Swapping side chains on a minibinder for the MnmE G domain

We start with a 66-residue minibinder built from three helices, and as modelled it has no settled place on its target. That target is the TrmE-type G domain of the tRNA modification GTPase MnmE from Xylella fastidiosa. Every structure and outcome here is computed, and nothing has been measured in a lab.

Here is the target: GLYTVLVGPPNVGKSSLLNALIGSDRAIVTDVPGTTRDTLRESVHFHGLEFVLVDTAGLREEGDAIEREGMRRTLNELQRADLALVVLDACDPQIGSLALADALTSVPRVLWIHNKLDLLTEPPSALDTDVIPVSAMTGAGLETLKTRLRTLLL

And here is the starting binder: QSFTPERREEVRREISAKYAELQEKYPDEYYIEWYLPKWLKEMARGENQDEANEIFREVMSEIEAQ

The two are predicted to dock like this:
């Protein structure tokens, strides 16, 4: 299966999106108490995918020791990823980290997910084929994302 | 406040009919995905919005499976 990393800024809804993707598919997403606050690993199987949820809250190159460690863990996970799902806010889709942007260039496949589509007051304009607007809250766009993921597994 | 089974089926039919209408008029897939939930929010105004979104997800999943 594909080793898939969900990565993105804080508060863009990464956990909600993961739960929405797998909520109907037999998987249980569990937080493990005592794990690091900057990396949450979920053992979730969805059509051969293994998901790793990466919290990028401290992904600033000049942050404190906790933030720098979170960056190292994120970059390490990306080096091993077969697929990266980069989750951004549809209202402000900015990655915010040069180190992360650089690390993504080494990942074989990257999909850009603009979450919170329900908050856009104008329809999304023409997007690259690798950008998928979604709403974890309403479910909009999720079937398109699931279809794209299934295609990658074939 | 759960929908009755009858209301739930009615909402499913309305979503499906609206999707078909929009697909004929607006072939852009992301426009429909942006618009349809907003329409549903208004159609089900005053009703359980979380359950309406659940029904929406079920209908979209069924459409994709076809």
């Amino acid at each position: 299966g594909l080793y898939t990393v969900l990565v993105g800024p804080p508060n863009v809804g990464k956990s909600s999106l993961l739960n929405a993707l797998i909520g109907s598919d037999r998987a249980i997403v569990t937080d493990v108490p005592g794990t690091t606050r900057d990396t949450l690993r979920e053992s979730v199987h969805f059509h051969g995918l293994e998901f790793v949820l990466v919290d990028t809250a401290g992904l600033r190159e000049e942050g404190d020791a906790i933030e720098r460690e979170g960056m190292r863990r994120t970059l390490n996970e990306l080096q091993r990823a077969d697929l990266a799902l980069v989750v951004l806010d549809a209202c402000d889709p900015q990655i915010g980290s040069l180190a992360l942007a650089d690390a993504l260039t080494s990942v074989p496949r990257v999909l850009w997910i603009h979450n919170k589509l329900d908050l856009l007051t104008e329809p999304p304009s023409a997007l690259d084929t690798d950008v998928i607007p979604v709403s974890a809250m309403t479910g909009a766009g999720l079937e398109t994302l699931k279809t794209r993921l299934r295609t990658l597994l074939l | 406040q759960s929908f009755t089974p009858e209301r739930r089926e009615e909402v499913r039919r309305e979503i499906s009919a609206k999707y078909a209408e929009l697909q004929e008029k607006y072939p852009d897939e992301y426009y429909i995905e942006w618009y349809l939930p907003k329409w549903l929010k208004e159609m089900a105004r005053g009703e359980n919005q979380d359950e309406a979104n659940e029904i929406f997800r079920e209908v979209m999943s069924e459409i994709e499976a076809q």

We first swap the binder's Lys41 to Arg, in helix 2, and predicted affinity does not move. Both side chains are long and positive, and neither gives the binder a definite position. We keep the starting design.

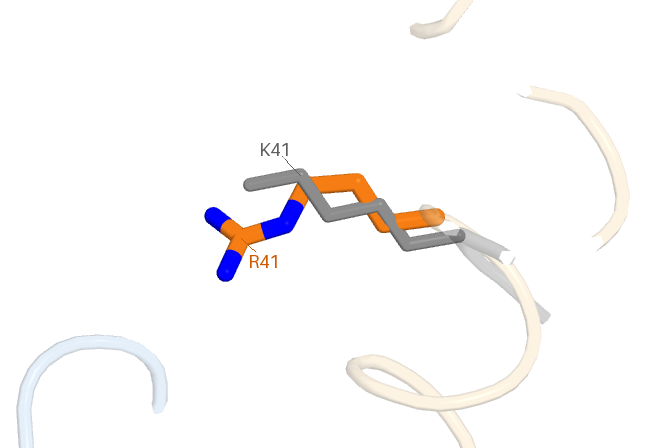
Lys41 to Arg, with the old side chain gray and the new one orange; target residues, blue in these close-ups, are too distant to appear here. Throughout, dashed lines are the polar contacts of just the one model drawn; only those that persist from model to model count as bonds in the text.

A variant with Trp34 to Val, Pro37 to Leu and Met60 to His is set against the start, and its predicted binding is inferior. These swaps in helices 2 and 3 leave the binder unplaced, so there are no reliable contacts to explain the drop.

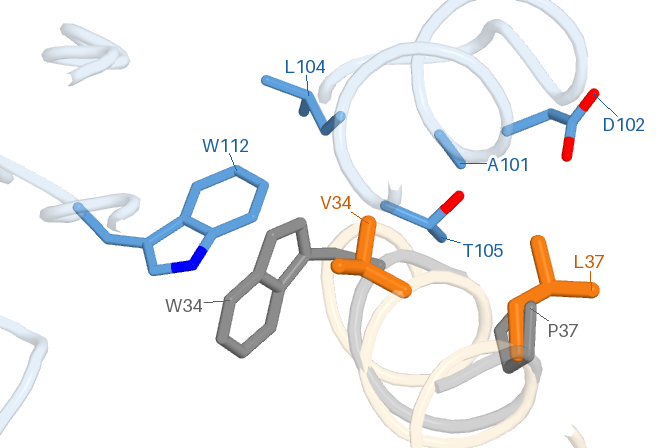
Trp34 to Val and Pro37 to Leu, with the old binder overlaid on the new pose, near target Asp102, Leu104 and Trp112.

With Tyr30 to Asp and Lys41 to Arg, both in helix 2, binding is expected to deteriorate. An aromatic ring gives way to a negative charge, but the placement is still too uncertain to tell us why the pair loses.

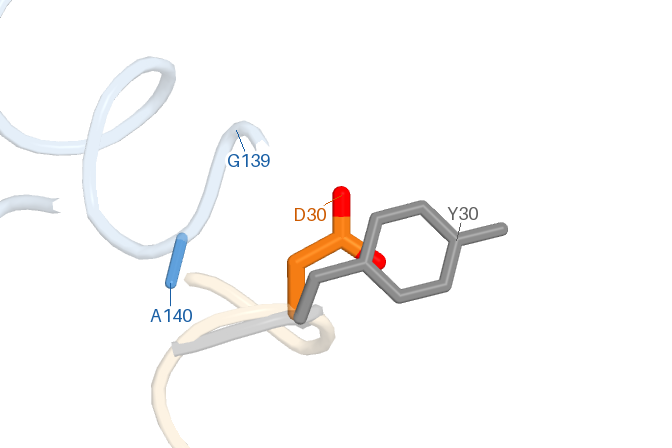
Tyr30 to Asp, with the old binder overlaid on the new pose, near target Gly139 and Ala140.

Under Asn53 to Leu, in helix 3, predicted affinity moves downward. Trading a polar amide for a branched hydrocarbon does not settle the binder, and we stay with the start.

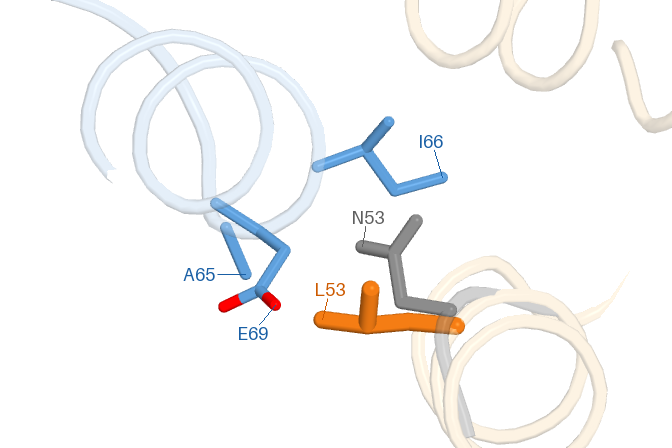
Asn53 to Leu, with the old binder overlaid on the new pose, near target Ala65, Ile66 and Glu69.

When Asn53 to Tyr is set against the start, its modelled binding is superior. The binder now takes a definite position, with Tyr53 resting against Thr138 in a target loop. Since leucine did not help, the broad aromatic face may matter more than greasiness alone. This becomes the best design so far.

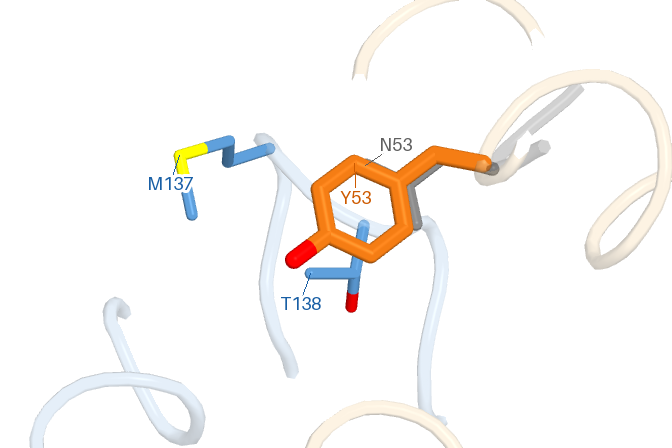
Asn53 to Tyr, beside target Met137 and Thr138.

For Gln23 to Lys, in helix 1, predicted binding persists essentially unchanged. Neither residue keeps in touch with the target. Elsewhere, the binder's Glu64 loses a hydrogen bond to target Thr147, at little apparent cost. Gln23 stays.

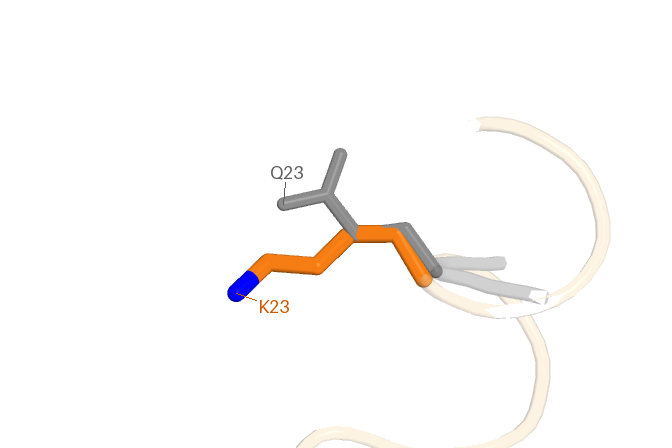
Gln23 to Lys, with no target residue near enough to draw.

Under Glu29 to Val, computed affinity moves sharply downward. Glu29 only grazes target Thr144, yet without it the binder loses its footing, which that contact hardly explains. Perhaps the cause is internal, since glutamate suits the beginning of helix 2 better than a β-branched valine. We keep Glu29.

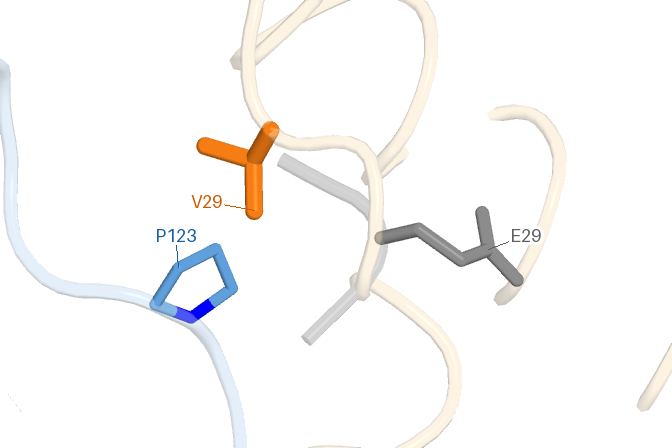
Glu29 to Val, with the old binder overlaid on the new pose, near target Pro123.

Next, Phe3 to Leu, Pro37 to Val and Glu64 to Met go together against the best design so far, and predicted binding is slightly superior. Binder position 3, in a loop, makes no lasting contact either way. Val37 keeps the proline's contact with target Thr138 and adds target Asp118, and removing a proline may also steady helix 2. In helix 3, Met64 gives up the hydrogen bond to target Thr147 but still lies against target Glu143, now without pairing two negative charges.

The binder's Tyr30 and Tyr31 gain packing too, while other contacts slip, so no single swap can take the credit. We carry all three forward.

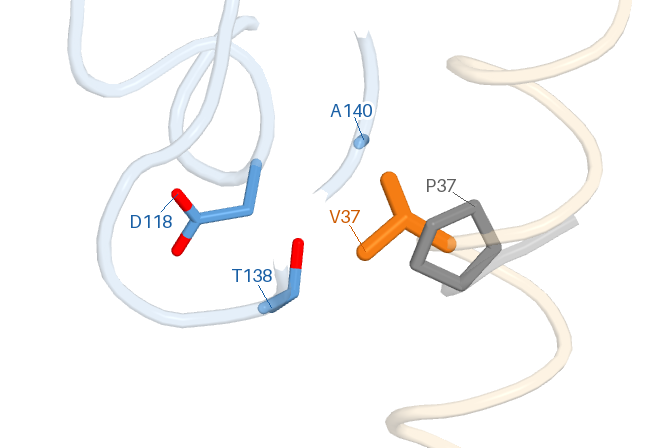
Pro37 to Val, among target Asp118, Thr138 and Ala140.

For Trp34 to Tyr, Val37 to Thr and Tyr53 to Gln, binding is expected to deteriorate severely. Beforehand, the binder's Trp34 lies against target Leu117 and the loop from Leu120 to Pro124, hydrogen bonding to that loop's backbone, while its Val37 and Tyr53 both meet target Thr138. Afterward, no dependable placement remains. Making both partners of that threonine more polar while shrinking the ring at 34 may remove too much packing at once. We drop this variant.

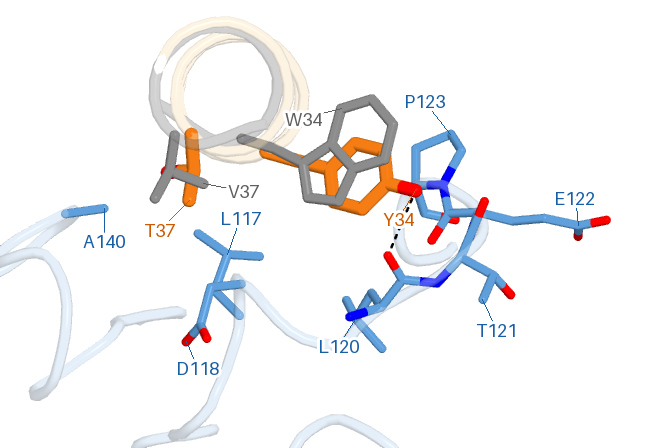
Trp34 to Tyr and Val37 to Thr, near target Leu117, Asp118, Leu120 through Pro123, and Ala140.

Under Trp34 to Tyr, Lys41 to Tyr and Tyr53 to Phe, predicted affinity stays about level. Tyr34 covers most of the same target loop and still hydrogen bonds to its backbone. Binder position 41 trades a salt bridge with target Asp118 for packing against target Thr138, which the binder's Phe53 also touches.

So tyrosine can be tolerated at 34, and the hydroxyl at 53 looks dispensable. That points to Thr37 or Gln53 as the likelier trouble in the previous variant, although compensation here is possible. The best design so far is unchanged.

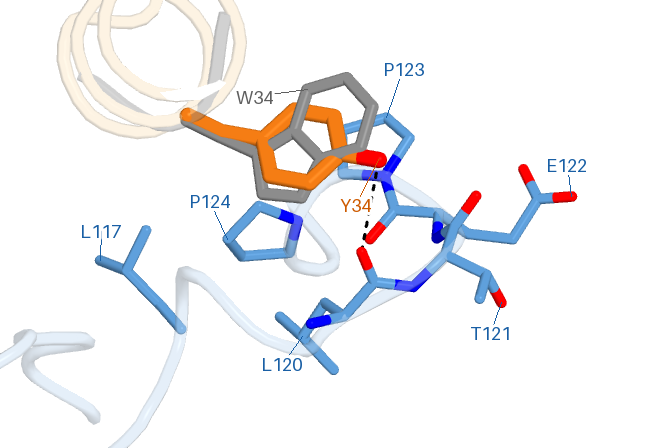
Trp34 to Tyr, beside target Leu117 and Leu120 through Pro124.

Compared with the best design so far, Ser61 to Ala comes out slightly superior in modelled binding. Either residue merely brushes target Glu143. Elsewhere, the binder's Tyr35 picks up target Pro123, and its Tyr30 lets go of target Ile132 and Thr144. Alanine's stronger preference for helices may steady helix 3, and we keep it.

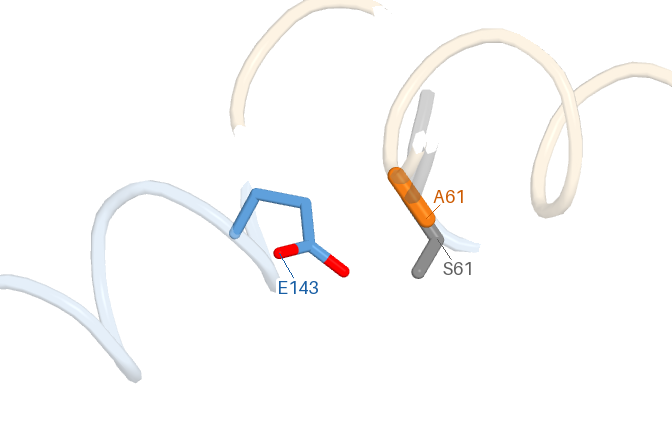
Ser61 to Ala, near target Glu143.

For Tyr30 to Phe with Trp34 to Asn, predicted binding deteriorates greatly. Tyr30 had rested on target Pro133 and hydrogen bonded to the backbone of target Val131, while Trp34 had spanned the target loop beginning at Leu120. Now the binder has no clear seat. Phenylalanine lacks the hydroxyl, and asparagine is probably too small to cover that loop, but the two losses come together. Neither swap is kept.

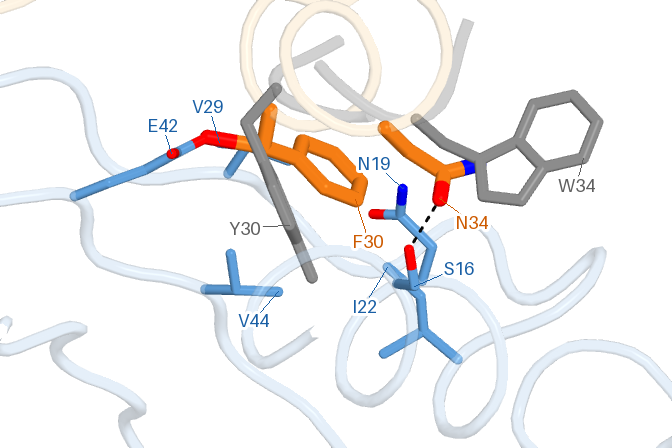
Tyr30 to Phe and Trp34 to Asn, with the old binder overlaid on the new pose, near target Asn19, Ile22, Val29 and Glu42.

Under Tyr30 to Asp and Tyr31 to Ala, predicted affinity moves upward. Asp30 loses the hydrogen bond to target Val131 but still meets Pro133, on a target strand. Tyr31 had leaned on target Pro123, Pro124 and Ala126, whereas Ala31 only skims the prolines, and the binder's loop residue Asp28 now takes up the contact with Ala126.

Contacts are mostly lost, so they do not readily explain the gain. Smaller side chains may let this end of helix 2 sit more comfortably. The result also suggests that the previous collapse owed more to losing Trp34 than to losing a hydroxyl. Notice that Asp30 was part of a losing variant before the binder had settled, so context seems to matter. Both swaps go forward.

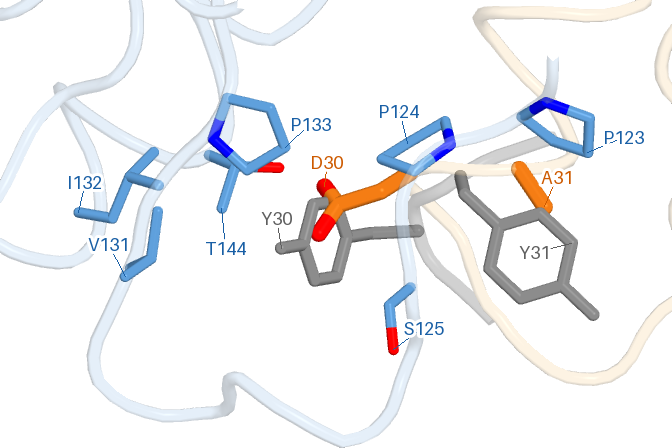
Tyr30 to Asp and Tyr31 to Ala, near target Pro123, Pro124, Val131 and Pro133.

Tyr19 to His with Asp28 to Gly is set against this new best, and its computed binding is inferior. Binder position 19, in helix 1, has no lasting contact in either form. Gly28 gives up target Ala126, the binder's Asp30 shifts there from target Pro133, and its Phe56 leaves target Thr138 and Gly139. A flexible glycine may loosen the approach to helix 2, though His19 could contribute. We keep neither.

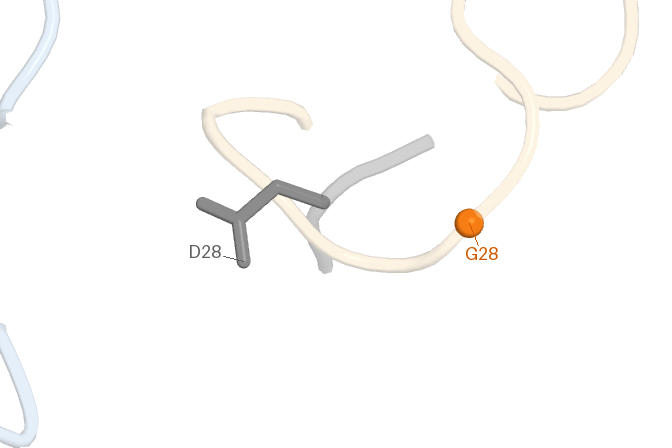
Asp28 to Gly, with the old binder overlaid on the new pose and no target residue near enough to draw.

For Asp28 to Gly, Lys41 to Arg and Asn48 to Leu, binding is expected to deteriorate. Arg41, like the lysine, only grazes the target around Asp118, and loop position 48 holds no steady contact. With Gly28, the binder's Asp30 again slides from target Pro133 to Ala126, this time close to the like charge of target Asp128. The repeat casts suspicion on the glycine, although it is never tested alone. This variant is set aside.

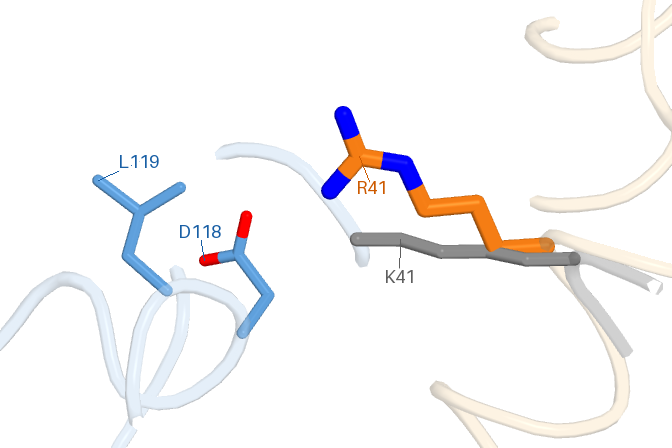
Lys41 to Arg, beside target Asp118 and Leu119.

The overall best therefore carries Phe3 to Leu, Tyr30 to Asp, Tyr31 to Ala, Pro37 to Val, Asn53 to Tyr, Ser61 to Ala and Glu64 to Met. It is predicted to bind far better than the start, with moderate confidence in the modelled interface.

Here is its sequence: QSLTPERREEVRREISAKYAELQEKYPDEDAIEWYLVKWLKEMARGENQDEAYEIFREVMAEIMAQ

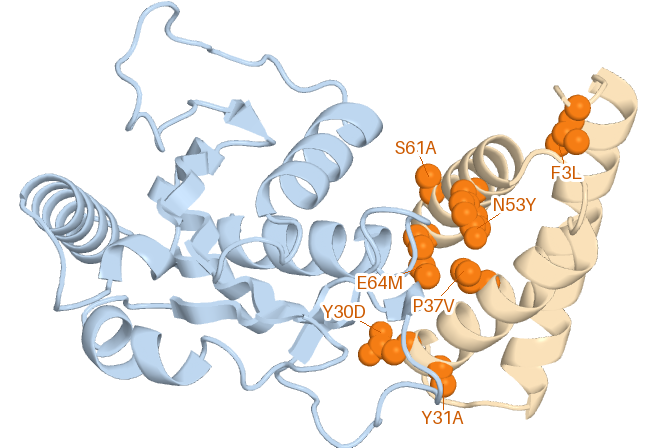
The whole final complex, with the target pale blue, the binder pale orange and the side chains that differ from the start as orange spheres.

What does this target want from a binder? The predictions favor a hold on two of its loops. For the loop from Leu120 to Pro124, they favor a large aromatic at binder position 34 that can hydrogen bond to backbone, tryptophan or possibly tyrosine, supported by the binder's Tyr35 and Lys38. For the loop from Met137 to Gly141, they favor an aromatic ring at binder position 53 and a small nonpolar residue at 37, with the binder's Phe56 adding packing and its Glu33 and Arg57 bonding to target backbone.

Around that core, they lean toward a binder with Asp28, smaller side chains at 30 and 31, alanine at 61 and an uncharged residue at 64. They argue against valine at 29 and, on the evidence of combined swaps, against glycine at 28, a small side chain at 34, and polar replacements at 37 and 53.